# Tuning a nanobody against a UPF0235 protein

The target is the UPF0235 protein UT36_C0004G0022, from unclassified Candidatus Peregrinibacteria.

Target sequence: MDKTIPRYYRLKVIPKSSTTELVEIMSDGTLKIRVAAPPEKGKANAELIKFLSNHFGVLKTAITIVSGKSEPLKLIRITK

Starting nanobody, numbered sequentially along the chain: QVQLVESGGGLVQPGGSLRLSCAASGSGGIILLMGWYRQAPGEQRESVASMAIGGTADYADSVKGRFTISRDNAKNTVALQMNSLKPEDTAVYYCHAQRQYLGRTDDYWGQGTQVTVSS

This is the structural model for those sequences.
């Protein structure tokens, strides 16, 4: 029984913030997330993945940034 | 709600080709993923091919090199070009879409279209 259709989400990420949190759901449905980490390669993405792991209740290894690794607008995929 | 309208199934001889098409309709949100699943009698439904809004495509190993997925984001359409068809490709093919709306993602399915590959 294959119930695990991967879940995709589009995010807009704001780095260098004081806290990591979901700020709003934008009019097109995109999740706007501030991240308490600098934008340098890897740091903001690691903090984002930690937040998403807790937010969706999944392991960090279940979360993949499919596109936009170096961009504010990101597409992620969650597999369980 | 998203409605998916499929076309293009049929009966074809081994080695032949078919092109499946699917158009999504509905307002609001963003269709992040479109693709195709198939199910043969007595088997589980399986992913065949999918394409994310950014253009990344994924294929089942059994169809790589024979099937090509394409997507028109402006029209919210997805197509599957199926070449070098084999009897084992016989199945009902379902269009699939995943839409993000109000912070949620949900799956939508077409009615299915029969593909039969038989000599």
């Amino acid at each position: 029984m294959d119930k695990t259709i991967p879940r995709y989400y589009r995010l807009k990420v704001i780095p260098k913030s004081s806290t990591t949190e979901l700020v709003e759901i934008m009019s097109d449905g995109t999740l706007k997330i501030r991240v308490a980490a600098p934008p340098e390669k890897g740091k903001a993405n690691a903090e984002l993945i930690k937040f998403l792991s807790n937010h969706f209740g999944v392991l960090k290894t279940a979360i993949t940034i499919v596109s936009g690794k170096s961009e504010p607008l990101k597409l992620i995929r969650i597999t369980k | 709600q998203v409605q998916l309208v499929e076309s293009g199934g049929g009966l074809v001889q081994p080695g032949g080709s078919l092109r499946l098409s699917c158009a999504a309709s509905g307002s609001g949100g963003i269709i992040l993923l479109m693709g195709w699943y198939r199910q043969a009698p007595g088997e589980q439904r399986e992913s065949v091919a999918s394409m994310a809004i950014g253009g990344t495509a994924d294929y089942a190993d059994s169809v790589k090199g024979r099937f090509t997925i394409s997507r028109d984001n402006a029209k919210n359409t997805v197509a599957l070009q199926m070449n070098s068809l084999k009897p084992e490709d016989t199945a009902v093919y379902y269009c699939h879409a995943q839409r993000q709306y109000l912070g949620r993602t949900d799956d939508y399915w077409g009615q299915g279209t029969q593909v039969t590959v038989s000599s």

Every structure and effect described here comes from a computer model of the interface, not from measurement.

## CDR3 and CDR1 along the target's N-terminal strand

The first design carries p.Gln98Arg in the binder's CDR3 loop, and predicted affinity falls sharply. In the starting nanobody, Gln98 hydrogen bonds to the backbone of target Pro6 and Tyr8 and rests against target Arg7. With arginine, the binder can no longer be placed reliably on the target. A glutamine amide both donates and accepts hydrogen bonds, whereas arginine's side chain only donates and would bring a positive charge toward Arg7. Either difference could matter.

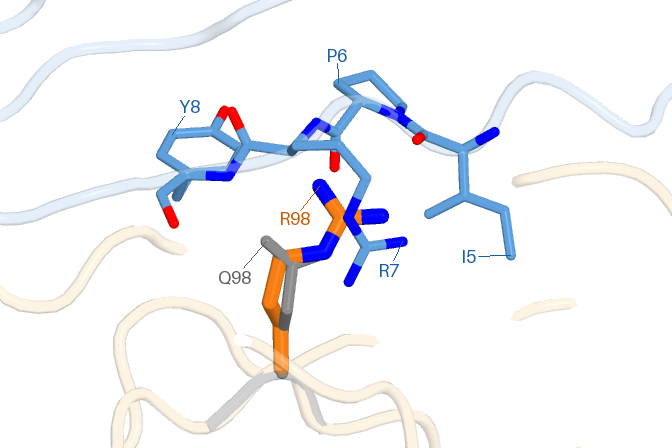
Binder p.Gln98Arg is overlaid on the earlier pose, with the old side chain gray, the new one orange, and target Ile5, Pro6, Arg7 and Tyr8 blue. These views use one predicted model apiece and draw its polar contacts as dashes; the discussion ignores those that don't recur across predictions.

In CDR1, p.Ile30Phe underperforms in silico against the parent sequence, meaning the best design so far, here still the starting nanobody. Binder Ile30 lies against target Arg10, and phenylalanine keeps that contact while also reaching target Asp28. The contacts do not explain the decline, but they show that touching more of the target need not improve a design.

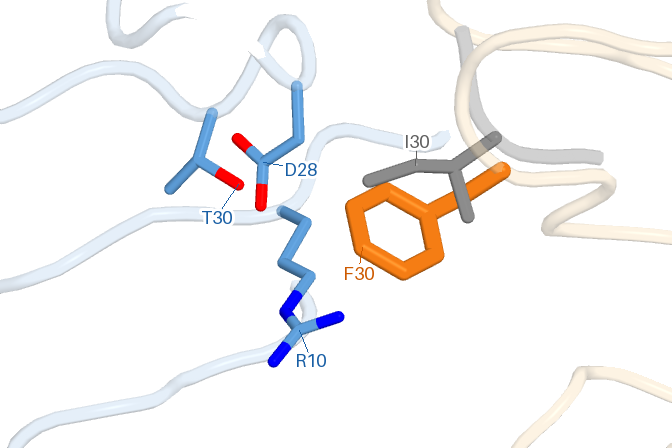
Binder p.Ile30Phe is shown with target Arg10, Asp28 and Thr30.

## CDR2 and the target's C-terminal strands

The CDR2 substitution p.Gly54Asn is expected to help. Binder Gly54 has no consistent partner, while asparagine settles against target Ser67 and Leu75. Two binder neighbours also gain contacts: Ala52 with target Tyr8, and Ile53 with target Leu75. The benefit may therefore come from seating this whole stretch of the loop, as well as from the new side chain. Asn54 joins the parent sequence.

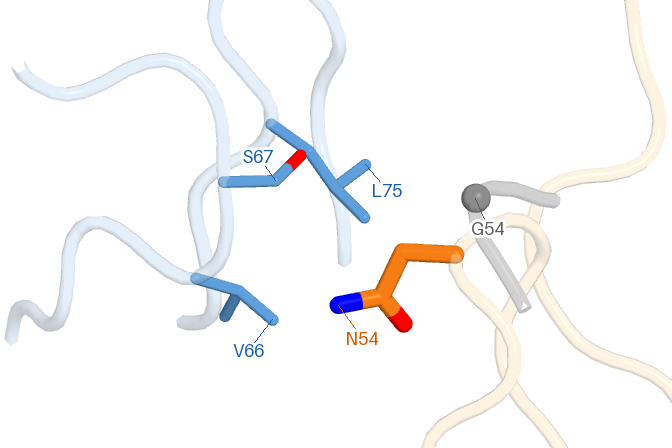
Binder p.Gly54Asn appears beside target Val66, Ser67 and Leu75.

## CDR3 and CDR1 around the target's strand and nearby loop

With p.Leu102Gly in CDR3, predicted affinity rises. Leucine only grazes target Ile25 and Gly29, and glycine does the same, so the contacts offer no clear reason. Glycine can adopt backbone angles that other residues find difficult, which might ease the turn of the loop. Gly102 is carried forward alongside Asn54.

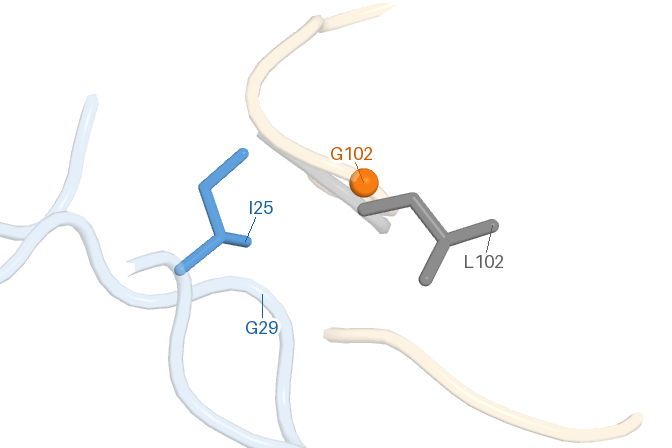
Target Ile25 and Gly29 are drawn around binder p.Leu102Gly.

The next design, p.Gln98Phe in CDR3, underperforms badly in silico. The parent's glutamine bonds to the backbone of target Pro6 and Tyr8 and touches Arg7, but the variant yields no trustworthy arrangement of the complex. A phenyl ring cannot make those hydrogen bonds. Since a charged and a neutral replacement both fare so poorly, losing the amide or adding bulk is a likelier shared cause than charge.

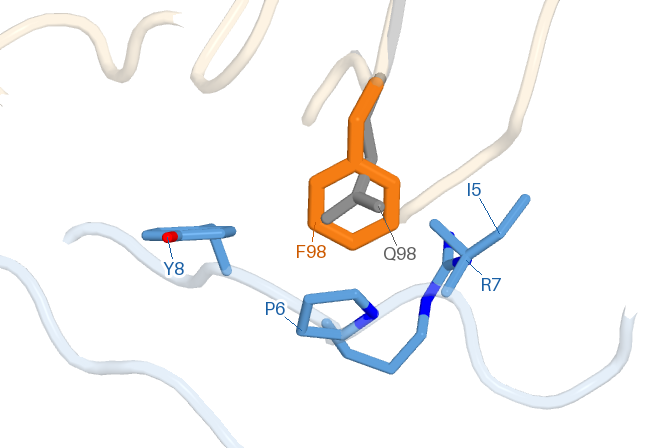
Binder p.Gln98Phe is laid onto the earlier pose beside target Ile5, Pro6, Arg7 and Tyr8.

Predicted affinity holds about steady with p.Ile30Leu in CDR1. In the current parent sequence, Ile30 only brushes target Arg10 and Asp28. Leucine sits more firmly against both, while binder Gln100 stops packing against Arg10. Rearranging the branches of this hydrophobic side chain seems to shuffle contacts without a net benefit, and Ile30 stays.

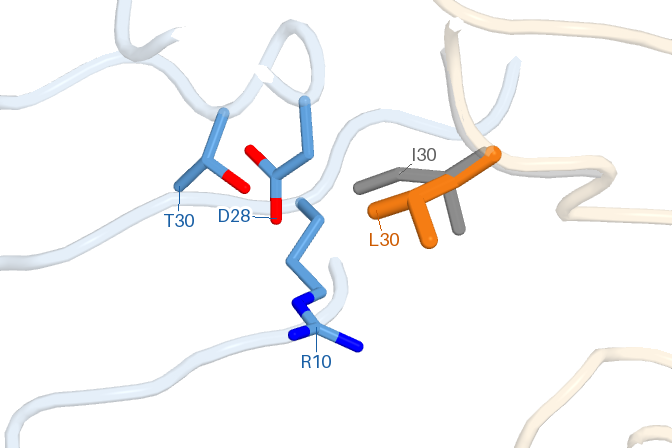
Binder p.Ile30Leu is pictured with target Arg10, Asp28 and Thr30.

## The middle of CDR3

Introducing p.Gly103Arg is expected to hurt. Binder Gly103 lies at the edge of contact with target Tyr9, Ile25, Gly29 and Leu31. Arginine reaches target Leu22, but binder Gln100 loses its packing against target Arg10 and Gly29, and the backbone of binder Thr105 loses a hydrogen bond to target Arg7. These largely hydrophobic surroundings probably suit a charged group poorly, and the loop may shift to accommodate it.

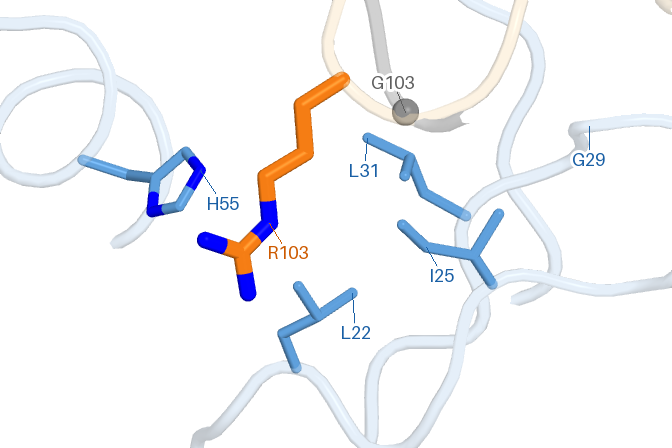
Binder p.Gly103Arg is shown among target Leu22, Ile25, Gly29, Leu31 and His55.

The p.Tyr101Asn design roughly matches the parent sequence in silico. Binder Tyr101 makes only a glancing contact with target Gly29, and asparagine is similarly loose against target Ser27 and Gly29. Binder Gln100 again gives up its packing against target Arg10 with no evident cost. The aromatic ring appears to contribute little in this setting, but replacing it gains nothing, so tyrosine remains.

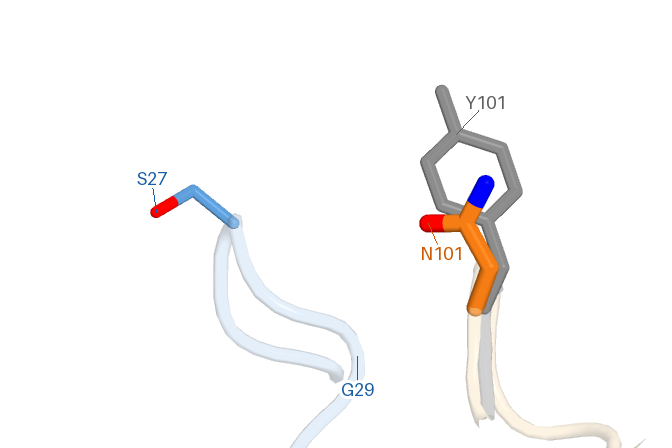
Target Ser27 and Gly29 accompany binder p.Tyr101Asn.

With p.Thr105Asp, predicted affinity falls steeply. Binder Thr105 hydrogen bonds to target Arg7 through both its side chain and its backbone, and leans on target Tyr9. Aspartate replaces these contacts with a salt bridge to Arg7 and a hydrogen bond to Tyr9, which sounds like a fair trade. Elsewhere, however, binder Leu32 separates from target Arg10 and Leu75, and binder Gln98 loses its bond to the backbone of target Pro6. Satisfying the new charge may pull the wider interface out of alignment.

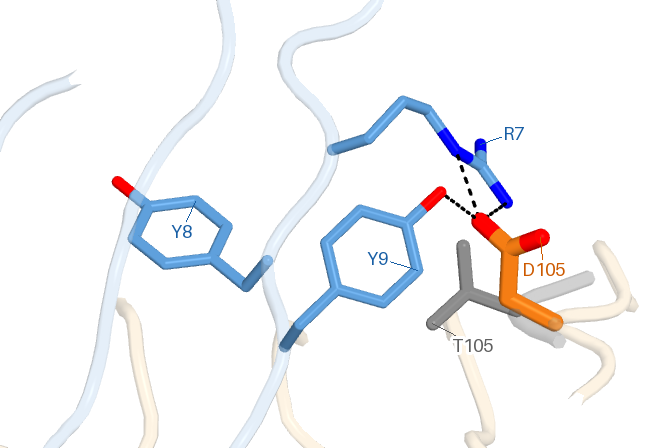
Binder p.Thr105Asp appears with target Arg7, Tyr8 and Tyr9.

## Binder aspartates near target Arg7 and Tyr8

In CDR2, p.Asp58Asn is expected to make little difference. Binder Asp58 has no lasting contact with the target, and its uncharged counterpart only skims target Tyr8. The packing of binder Gln100 against target Arg10 disappears, as in the other neutral designs above. The charge at this peripheral position seems unimportant, and the parent sequence keeps Asp58.

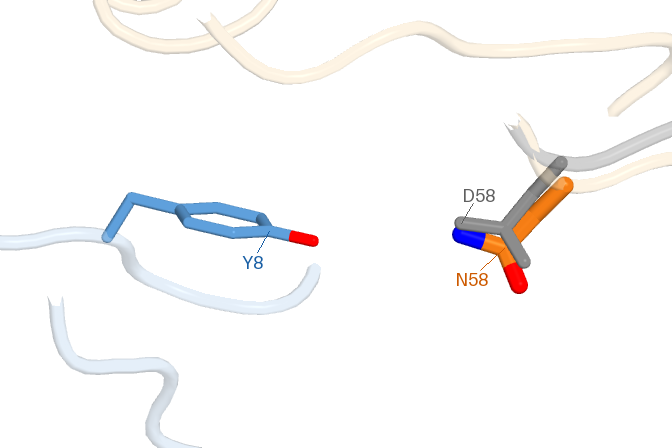
Binder p.Asp58Asn is drawn next to target Tyr8.

In CDR3, p.Asp107Gln is expected to hurt a great deal. Binder Asp107 forms a salt bridge with target Arg7. Glutamine gives that up and rests against target Ile5, while binder Leu32 loses contact with target Arg10. The contrast with position 58 is useful: an acidic side chain appears to matter much more when it has a positive partner within reach.

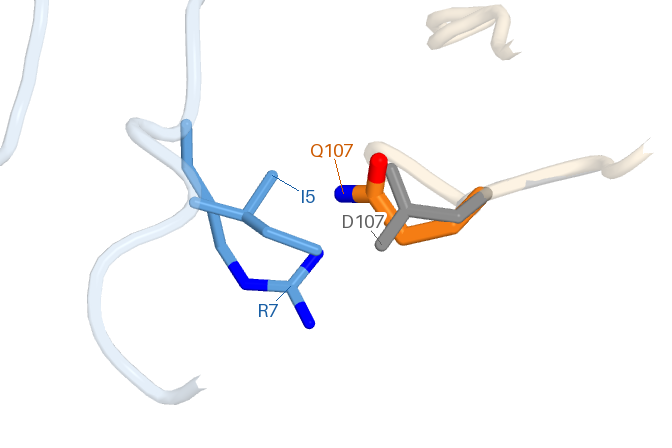
Target Ile5 and Arg7 are shown beside binder p.Asp107Gln.

## Small residues in CDR1 and CDR2

The CDR1 design p.Gly29Ser underperforms in silico. The binder's Gly29 lightly touches target Asp28, whereas serine has no stable contact, and binder Leu32 again comes away from target Arg10. With so little direct contact at stake, the effect may run through loop shape, with glycine allowing a conformation that positions Leu32 well.

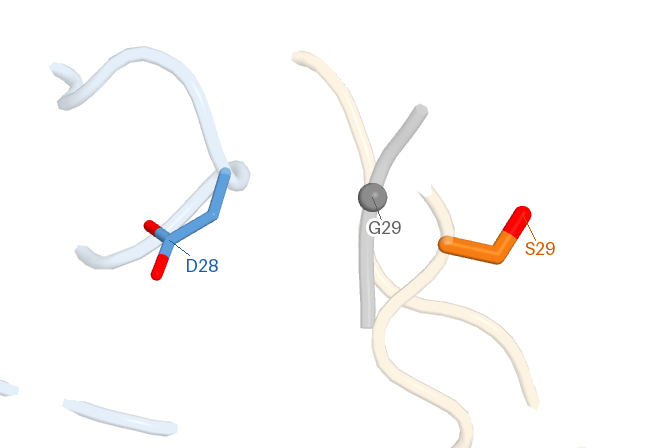
Binder p.Gly29Ser is pictured with target Asp28.

Predicted affinity rises with p.Ala52Pro in CDR2. Both alanine and proline sit against target Tyr8, so no new partner accounts for the gain. Proline's ring restricts the backbone and offers more nonpolar surface, so it may steady the loop or fit the aromatic ring more closely. Pro52 enters the parent sequence with Asn54 and Gly102.

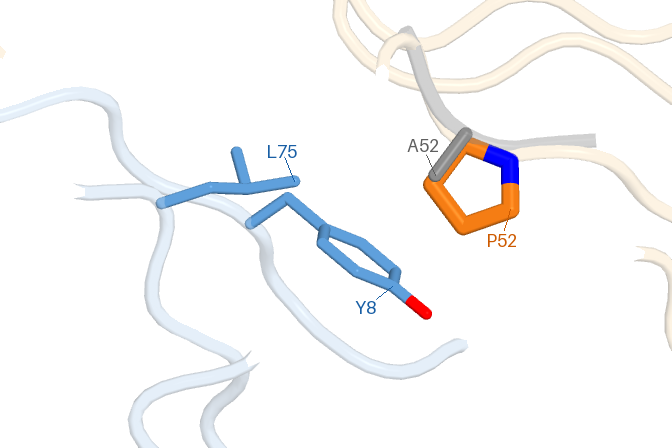
Binder p.Ala52Pro appears alongside target Tyr8 and Leu75.

## Around target Arg7 and Leu75

Back in CDR3, p.Asp107Arg is expected to hurt. The aspartate's salt bridge to target Arg7 gives way to two positive charges close together. The new arginine does pack against target Ile5 and Arg7 and bond to the Ile5 backbone, and binder Thr105 gains contacts with target Arg7 and Tyr8. Meanwhile, binder Ile53, His96 and Gln98 lose their packing against target Leu75, Ile5 and Arg7, respectively. Both replacements for Asp107 remove the salt bridge and both fare worse, suggesting that extra contacts do not make up for it.

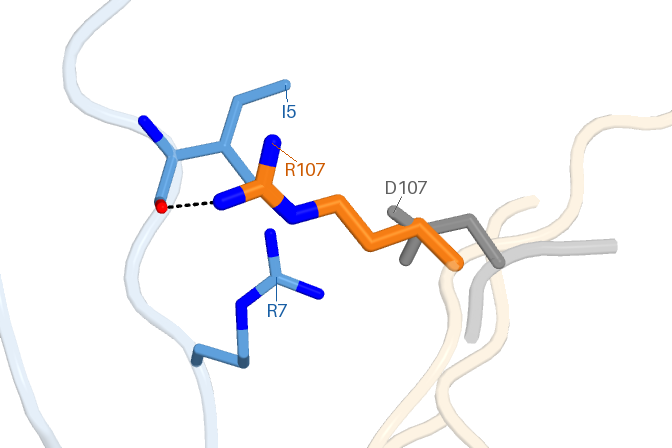
Binder p.Asp107Arg is drawn with target Ile5 and Arg7.

The CDR2 substitution p.Ile53Phe leaves predicted affinity about where it is. Binder Ile53 nestles against target Leu75, while the larger phenylalanine makes only faint contact with target Arg10 and Leu75. The position seems to tolerate either hydrophobic shape, with no reward for added size, and Ile53 is retained.

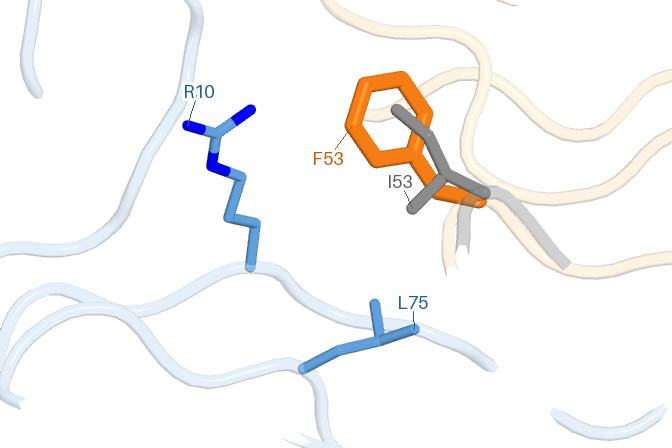
Target Arg10 and Leu75 are displayed with binder p.Ile53Phe.

## CDR3 near target Tyr9 and Leu31

The p.Gly103Phe design outperforms the parent sequence in silico. Where glycine only skirts target Tyr9, Ile25, Gly29 and Leu31, phenylalanine presses against target Leu22 and Leu31 and the helix residues His55 and Phe56. Its backbone also hydrogen bonds to target Tyr9. Binder Ile30 gains contact with target Thr30, and binder Tyr101 with target Ile25 and Asp28.

As with arginine at this position, binder Gln100 stops packing against target Gly29 and the binder's Thr105 backbone loses its bond to target Arg7, so those losses alone cannot explain the opposite outcomes. The likelier distinction is that an uncharged ring fills a hydrophobic patch that glycine leaves empty and arginine matches poorly. Phe103 is kept.

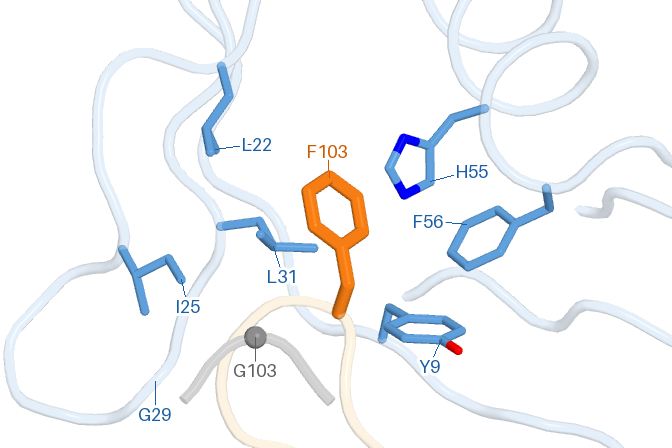
Binder p.Gly103Phe is shown among target Tyr9, Leu22, Ile25, Gly29, Leu31, His55 and Phe56.

## The whole interface

The best design overall is p.Ala52Pro/p.Gly54Asn/p.Leu102Gly/p.Gly103Phe. Its predicted affinity is far above that of the starting nanobody, and its interface is modelled with confidence.

Final sequence: QVQLVESGGGLVQPGGSLRLSCAASGSGGIILLMGWYRQAPGEQRESVASMPINGTADYADSVKGRFTISRDNAKNTVALQMNSLKPEDTAVYYCHAQRQYGFRTDDYWGQGTQVTVSS

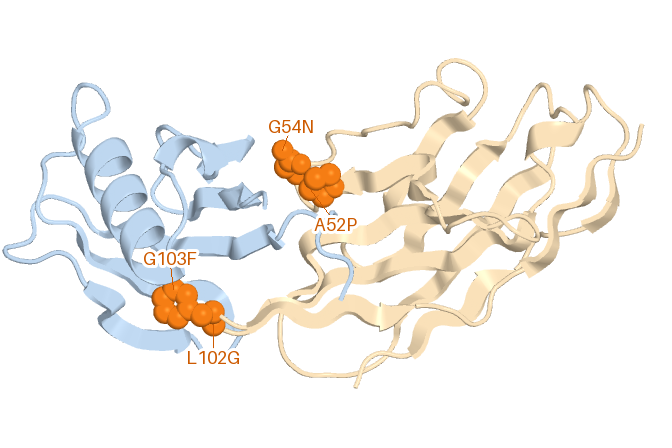
The whole final complex shows the target in pale blue and the binder in pale orange, with side chains that differ from the start as orange spheres.

The predictions favor a binder that holds the target's stretch from Ile5 to Arg10 with well-placed polar groups. That means glutamine at binder position 98 to bond with the target backbone, threonine at 105 to engage target Arg7 and Tyr9, and aspartate at 107 to pair with Arg7. Around them, binder Leu32 and Leu33 cover target Tyr8, binder Tyr37, His96 and Trp109 meet target Ile5, and binder Gln100 bonds to the backbone of target Arg10, although no substitution tests these supporting residues.

The predicted gains lie beside that core. In CDR3, they favor a flexible glycine at 102 and an aromatic ring at 103 for the patch formed by target Leu22, Leu31, His55 and Phe56. In CDR2, they favor proline at 52 against target Tyr8 and asparagine at 54 against target Leu75. Binder positions 53, 58 and 101 each tolerate the one alternative tried, while position 30 does better with isoleucine or leucine than with phenylalanine.

The same predictions argue against bulky replacements for binder Gln98, removing or reversing the charge at 107, arginine at 103, and serine in place of glycine at 29. They also disfavor aspartate at 105, where a new salt bridge comes with the loss of contacts elsewhere along the target's N-terminal strand.